The starting design is a nanobody (VHH) against a C-type lectin domain-containing protein from Archelosauria, possibly a single domain of it.

Target sequence: CPMDWRLHGDKCYWVSREYKTWNESHSDCITRGSQLLVMQDREELEALQDLTQGRAQFWVGLSCPSPGKAWTWLDGSQLDPTPQLLVPRLAEGNSCGVVRGNRIHSQSCSSALQWICQRD

Starting nanobody: EVQLVESGGGVVQPGGSLRLSCAASGFTISTYTMYWYRQAAGIERELIAAITNIGLPAYVDSVKGRFTISRDNSENTMYLQMNSLRAEDTGLYYCARRNPHRFGVRLPSSRRLSWGQGTLVTVSS

Backbone model:
Amino acid sequence: CPMDWRLHGDKCYWVSREYKTWNESHSDCITRGSQLLVMQDREELEALQDLTQGRAQFWVGLSCPSPGKAWTWLDGSQLDPTPQLLVPRLAEGNSCGVVRGNRIHSQSCSSALQWICQRD
Amino acid sequence: EVQLVESGGGVVQPGGSLRLSCAASGFTISTYTMYWYRQAAGIERELIAAITNIGLPAYVDSVKGRFTISRDNSENTMYLQMNSLRAEDTGLYYCARRNPHRFGVRLPSSRRLSWGQGTLVTVSS
């Protein structure tokens, strides 16, 4: 892994100290030769818990453009919205995925949050 | 079957322009995040630009302001418009698609992207 990145499995992870919108966070990951985190399974979420403890929220590469549309990762795959993984969405409009604790939450994509980049 | 075919490479003088194409088959380009990578001799492939499944472009600093990524959904084709080319832009240019995963089924890193064959860009006087 590059300097200041953490290795877990076959991925390198970087956690921002800054706050940016979802779009800005994705662009920042690209400038680092990376992308916003695309989680492949629950084990990956659990392995990142030491980075997300303390109630901080971190952008991941997941979005839902409108109510009733599927939550979709940046690789085009859909997230099955089980209650154990995804906190139910409450607001209309453009929503993006955040990790907090052991679950995925939704936030307005225009909110300024920390984010997680991955490099394969 | 997923196929990506790059074209439009060639020899160009410094300051010149080229437009690369990535023709896709076996999938709908607008539903995936698509990437351009380049590889100079003796170096690993490096990411240079991406366009998300929602159409959001992003670039590394070395090409920002000079290169433009775009797509034409009716032709199922992605483009890279390269302006103000420099000698350091010489290399083999690949397009790539991020392969979708199934949550709970982990893809190894070698299988997370699908690649084209590459198109050669040479910037020389």
């Amino acid at each position: 892994c590059p300097m200041d990145w953490r290795l877990h499995g076959d991925k390198c992870y970087w956690v921002s100290r800054e706050y940016k919108t979802w779009n800005e966070s994705h662009s920042d990951c690209i400038t680092r030769g990376s992308q916003l985190l695309v989680m492949q399974d629950r084990e990956e979420l659990e392995a990142l818990q030491d980075l997300t403890q303390g109630r901080a929220q971190f952008w991941v590469g997941l979005s839902c453009p409108s109510p009733g549309k599927a939550w979709t990762w940046l690789d085009g795959s859909q997230l099955d919205p089980t209650p154990q993984l995804l906190v139910p969405r409450l607001a209309e409009g453009n929503s993006c995925g955040v990790v907090r604790g052991n679950r995925i939450h939704s936030q307005s994509c225009s909110s300024a949050l920390q984010w997680i980049c991955q490099r394969d | 079957e997923v196929q990506l075919v790059e074209s439009g490479g060639g020899v160009v003088q410094p300051g010149g322009s080229l437009r690369l194409s990535c023709a896709a088959s076996g999938f709908t380009i607008s539903t995936y995040t698509m990437y351009w990578y380049r590889q100079a001799a003796g170096i690993e492939r490096e990411l240079i630009a991406a366009i998300t499944n929602i159409g959001l472009p992003a670039y590394v600093d070395s090409v920002k302001g000079r290169f433009t990524i775009s797509r034409d959904n009716s032709e199922n084709t992605m483009y890279l418009q390269m302006n103000s080319l420099r000698a350091e832009d010489t290399g083999l240019y690949y397009c790539a698609r991020r392969n979708p995963h199934r949550f709970g089924v982990r893809l190894p890193s070698s299988r997370r992207l699908s690649w084209g064959q590459g198109t050669l860009v040479t910037v020389s006087s």

Residues are numbered sequentially along each chain, without an antibody numbering scheme. All structures and binding effects here are computed, and none has been measured.

The binder's CDR3 supplies much of the interface. Its His101 hydrogen-bonds to target Asp75, Ser77 and the Met39 backbone, while its Phe103 lies against the target's Met39 to Arg42 stretch. Binder Arg98, Arg106 and Arg112 form salt bridges with target aspartates. CDR2 rests on the target helix bearing Asn23, His26, Ser27 and Ile30, and CDR1 adds hydrogen bonds to target Gln35 and the Leu74 backbone. Each round is compared with the baseline, meaning the best design so far.

## Round 1: Position 103

F103T, in CDR3, leaves computed binding about level. Phe103 packs against target Met39, Gln40, Asp41, Arg42, Leu79 and Leu85, whereas the small threonine meets only Asp80 and Leu85. Elsewhere, binder Asn53 gains a hydrogen bond to the target's Trp73 backbone and binder Ile54 meets target Trp22, which may offset the lost packing. The baseline stays.

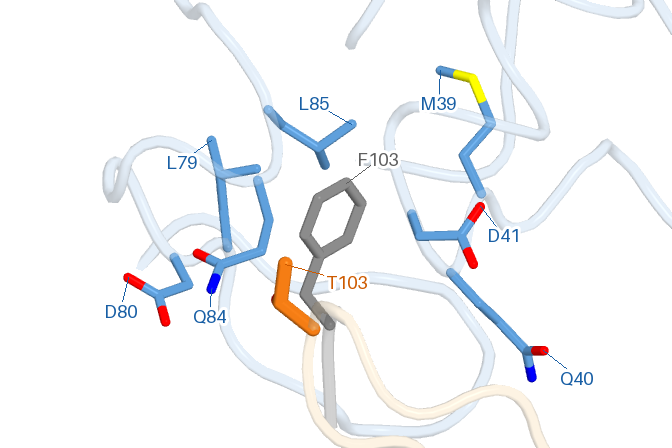
F103T near target Met39, Gln40, Asp80 and Leu85, with the old side chain gray, the new one orange and target residues blue. These views use one predicted model apiece and draw its polar contacts as dashes; the text goes by what most predictions agree on, which may be fewer bonds.

## Round 2: Position 56

The CDR2 swap L56R is predicted to be harmless but brings no gain, so it is not kept. Leucine and arginine both rest against target Asn23, and the added charge finds no salt-bridge partner.

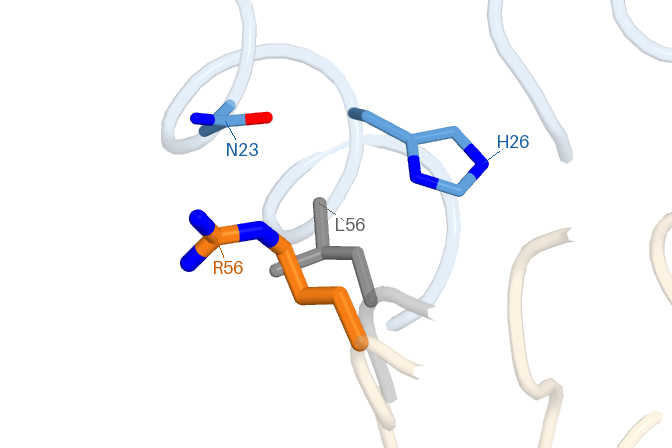
L56R beside target Asn23 and His26.

## Round 3: A hydroxyl at 103

The predicted effect of F103Y is neutral. Tyrosine keeps target Asp41 and Leu85 and adds Asp80, but gives up Met39, Gln40, Arg42 and Leu79. As with threonine, the site seems to tolerate rearranged packing. Phe103 remains.

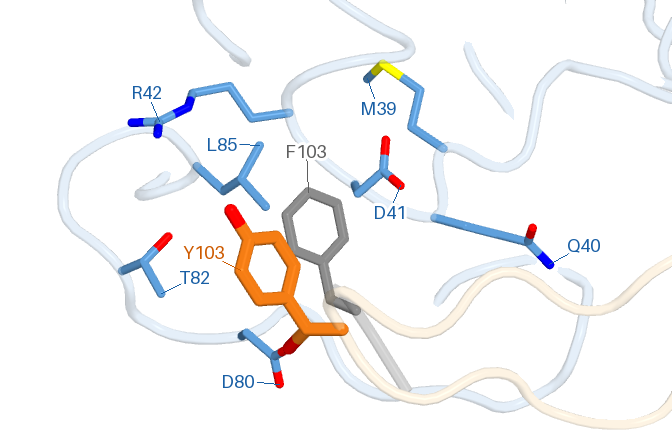
F103Y among target Met39 to Arg42, Asp80 and Leu85.

## Round 4: Position 105

With V105E, in CDR3, computed binding holds steady. Both valine and glutamate only graze target Gln40, so the new negative charge probably has little to act on. The swap is dropped.

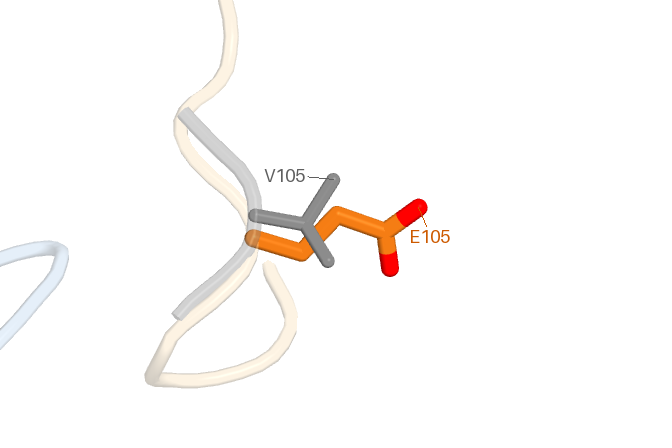
V105E, with no target residue near enough to draw.

## Round 5: Positions 53, 100 and 103

N53F, P100G and F103V together send computed binding sharply down. In the baseline, Asn53 brushes target Thr72, Pro100 sits on target Ser77 and Phe103 covers the patch around target Met39. The variant cannot be placed reliably, so its contacts are unknown. Trading proline for glycine may loosen CDR3 beside His101, but no single swap can be blamed. All are discarded.

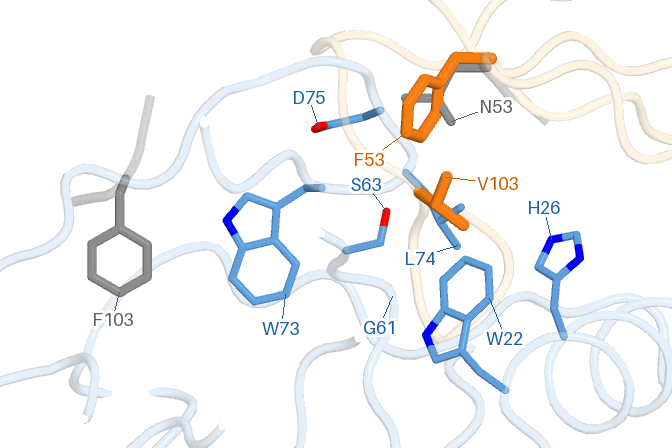
F103V and N53F laid onto the earlier design's pose, with target Trp22, His26, Trp73, Leu74 and Asp75.

## Round 6: Positions 53, 99 and 104

The set N53L, N99Y and G104K is predicted to be very harmful and is rejected. Binder Asn53 and Asn99 make only glancing contact with target Thr72 and Asp75, respectively, while binder Gly104 shares a backbone-to-backbone hydrogen bond with target Gln40. No dependable bound arrangement emerges afterward. Glycine allows backbone shapes that lysine disfavors, which is one possible cause.

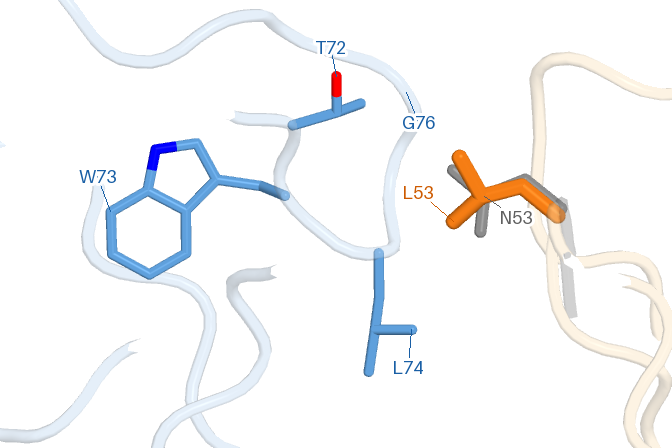
N53L with target Thr72, Trp73, Leu74 and Gly76.

## Round 7: Position 59

Y59T, in CDR2, roughly ties with the baseline by the score. Either side chain only skims target Ile30 and Thr31, suggesting a peripheral position. Binder Leu56 picks up packing against target His26 without an overall benefit, and Tyr59 stays.

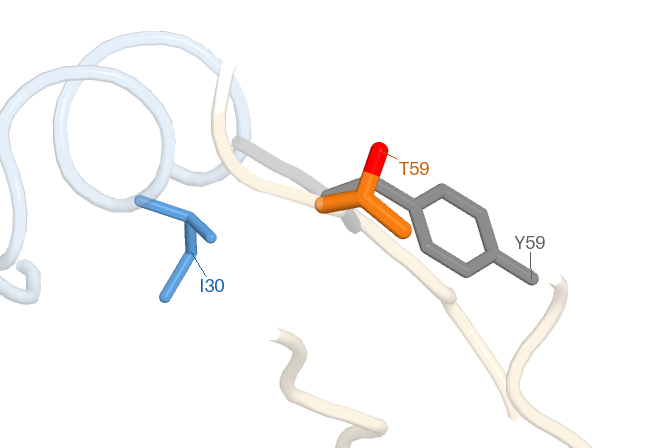
Y59T next to target Ile30.

## Round 8: Positions 35, 104 and 108

For Y35W, G104F and P108V, the predicted effect is strongly negative. Beforehand, Tyr35 hydrogen-bonds to target Gln35, Gly104 pairs with the target's Gln40 backbone and Pro108 lightly touches target Asp10. The variant has no trustworthy placement and is set aside. Losing Gly104 again accompanies a steep fall, though the other swaps could be responsible.

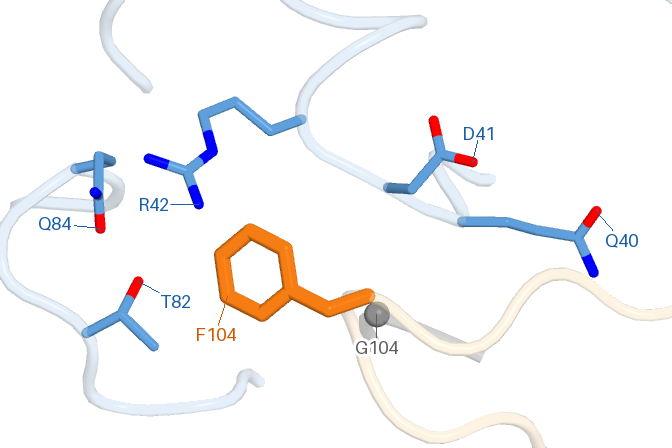
G104F with target Gln40, Asp41, Arg42, Thr82 and Gln84.

## Round 9: An indole at 103

Computed binding goes up with F103W. Tryptophan keeps the phenylalanine's packing against target Met39, Gln40, Asp41, Arg42 and Leu85, and loses Leu79. It gains no partner, so the contacts alone do not explain the rise, although the broader ring may cover this patch more fully. Trp103 enters the baseline.

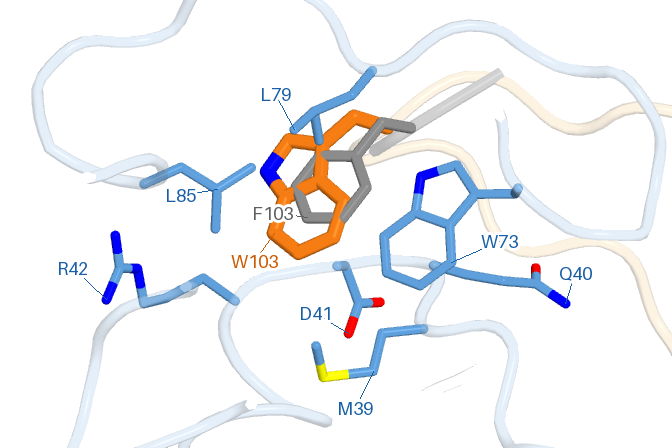
F103W among target Met39 to Arg42, Trp73, Leu79 and Leu85.

## Round 10: Positions 52, 105 and 109

T52S, V105R and S109R are together predicted to make little difference. Ser52 has only faint contact with target His26 and Leu74, where threonine packed against His26. Arg105, like valine, hardly reaches target Gln40. Position 109 exchanges a backbone hydrogen bond to target Asp10 for packing against target Asp120 and a hydrogen bond to its backbone. Gains and losses may cancel, and none of the swaps is kept.

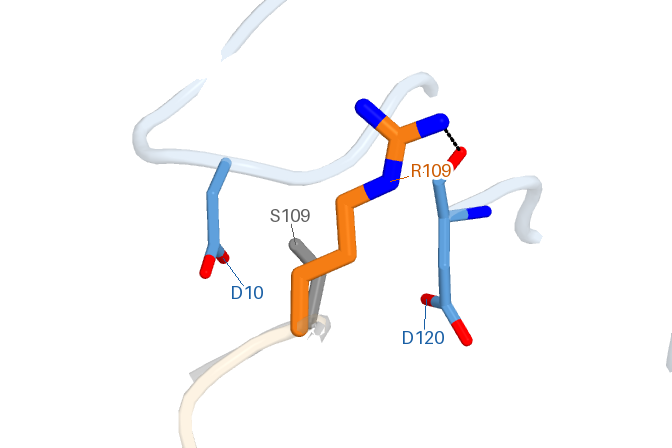
S109R with target Asp10 and Asp120.

## Round 11: Position 111

R111S has no appreciable predicted effect. This CDR3 position makes no lasting contact with the target as either arginine or serine, which is probably why its charge is dispensable. The baseline is unchanged.

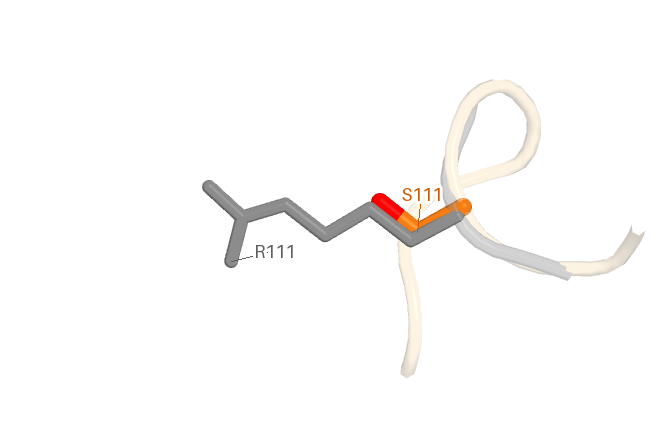
R111S, with no target residue within drawing distance.

## Round 12: Position 35

The CDR1 swap Y35L is superior by the score and is carried forward. Tyrosine's hydrogen bond to target Gln35 gives way to a marginal leucine contact. Binder Ala50 also loses its packing against target Ile30, and binder Arg98 its salt bridge to target Asp120. These losses do not explain the improvement, but they show that a modelled polar contact is not always worth preserving.

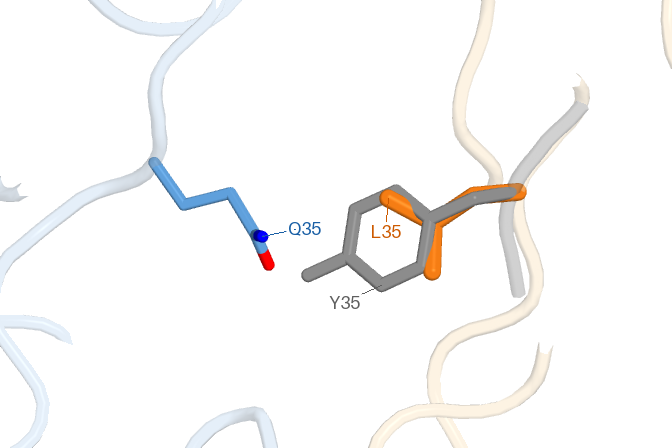
Y35L beside target Gln35.

## Round 13: Positions 57, 98 and 113

Combining P57I, R98Y and L113Y is predicted to be helpful. Arg98 hydrogen-bonds to target Gln35 and packs against Gln35 and Asp75. Tyr98 loses that bond but keeps the packing, extends it to target Val38 and Leu74, and hydrogen-bonds to target Gln118. A ring with a hydroxyl plausibly suits this mix of nonpolar and polar groups.

Tyr113 hydrogen-bonds to target Gln35, where leucine had no stable contact, while Ile57, like proline, only grazes target Ser27. Binder Asn53 and Ser109 also gain packing against target Leu74 and Asp120, respectively. The credit belongs to the set, and all three swaps join the baseline.

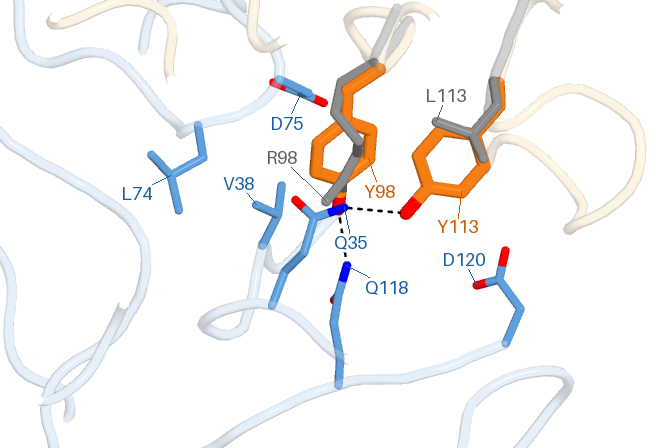
R98Y and L113Y with target Gln35, Val38, Leu74, Asp75, Gln118 and Asp120.

## Round 14: Positions 35, 98 and 103

The reversions L35Y, Y98R and W103F give a design far inferior by the score. Tyr35 regains its hydrogen bond to target Gln35, and Phe103 regains target Leu79. Arg98 recovers its bonds to target Gln35 and Asp120, but lacks tyrosine's contacts with Val38, Leu74 and Gln118 and sits near the like charge of target Lys11. Binder Ser109 also comes off target Asp120.

Lost packing and repulsion may outweigh the contacts restored here and elsewhere. The result agrees with rounds 9 and 12 without isolating position 98, and the baseline stands.

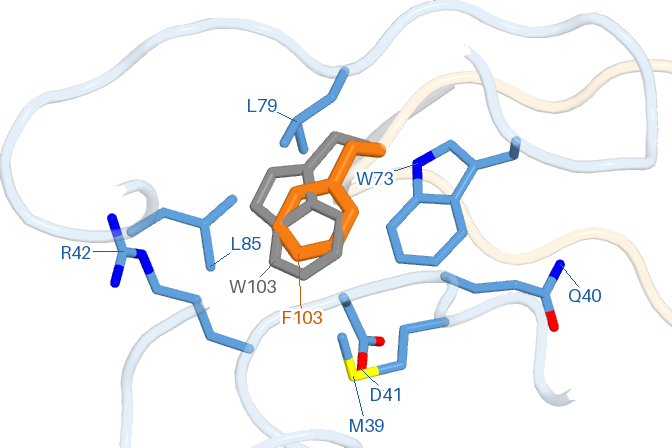
W103F among target Met39 to Arg42, Trp73, Leu79 and Leu85.

## Round 15: Positions 56, 103 and 107

With L56N, W103I and L107D, computed binding goes down steeply. In the baseline, Leu56 lies against target Trp22, Asn23 and His26, Trp103 covers the patch around target Met39, and the Leu107 backbone hydrogen-bonds to target Gln40. The variant's position on the target is too uncertain to read contacts from. Reduced nonpolar surface, or a new acid near target Asp41 and Glu43, could contribute. None of the swaps is adopted.

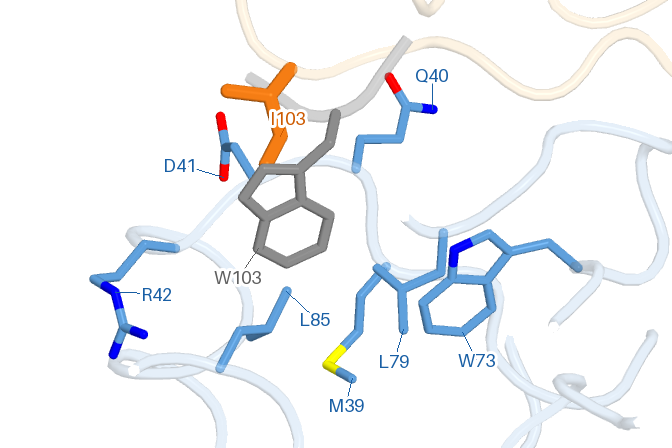
W103I laid onto the earlier design's pose, with target Met39 to Arg42, Trp73, Leu79 and Leu85.

## The resulting design

The best design overall comes from round 13 and carries Y35L, P57I, R98Y, F103W and L113Y. Its computed binding is far above that of the start, and its interface is predicted with confidence.

Final nanobody: EVQLVESGGGVVQPGGSLRLSCAASGFTISTYTMLWYRQAAGIERELIAAITNIGLIAYVDSVKGRFTISRDNSENTMYLQMNSLRAEDTGLYYCARYNPHRWGVRLPSSRRYSWGQGTLVTVSS

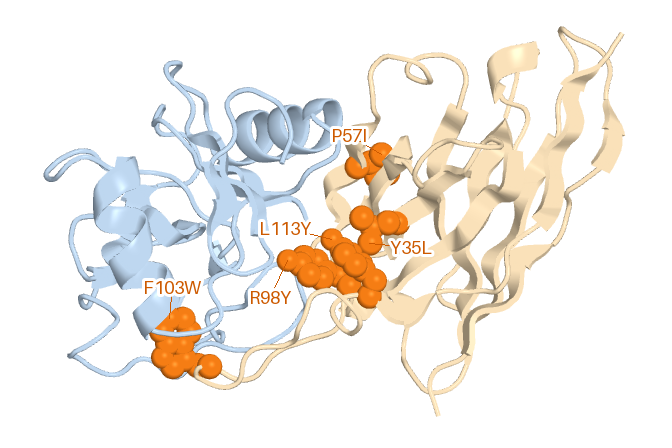
The whole final complex, with the target pale blue, the binder pale orange and side chains that differ from the start as orange spheres.

## What the predictions favor

The predictions favor an aromatic-rich CDR3. Tryptophan does best of the residues tried at binder position 103, against target Met39 to Arg42 and Leu85. Tyrosines at 98 and 113, tested together with Ile57, engage the region around target Gln35, and binder position 35 does better as leucine than as tyrosine.

Around these, the modelled binder retains the hydrogen bonds of His101 and the backbone pairing of Gly104. Its Arg106 pairs with target Asp41 and Glu43, its Arg112 with target Asp10 and Asp120, and nonpolar CDR2 side chains rest on the target helix. His101 and these arginines were never varied, so their importance is inferred from contacts.

Changes at binder positions 59, 105 and 111 offer little predicted gain. The predictions argue for caution in replacing Pro100 or Gly104, putting large nonpolar groups at 53, using valine or isoleucine at 103, or adding an acid at 107. Each accompanies a large predicted loss, though only in combination with other swaps.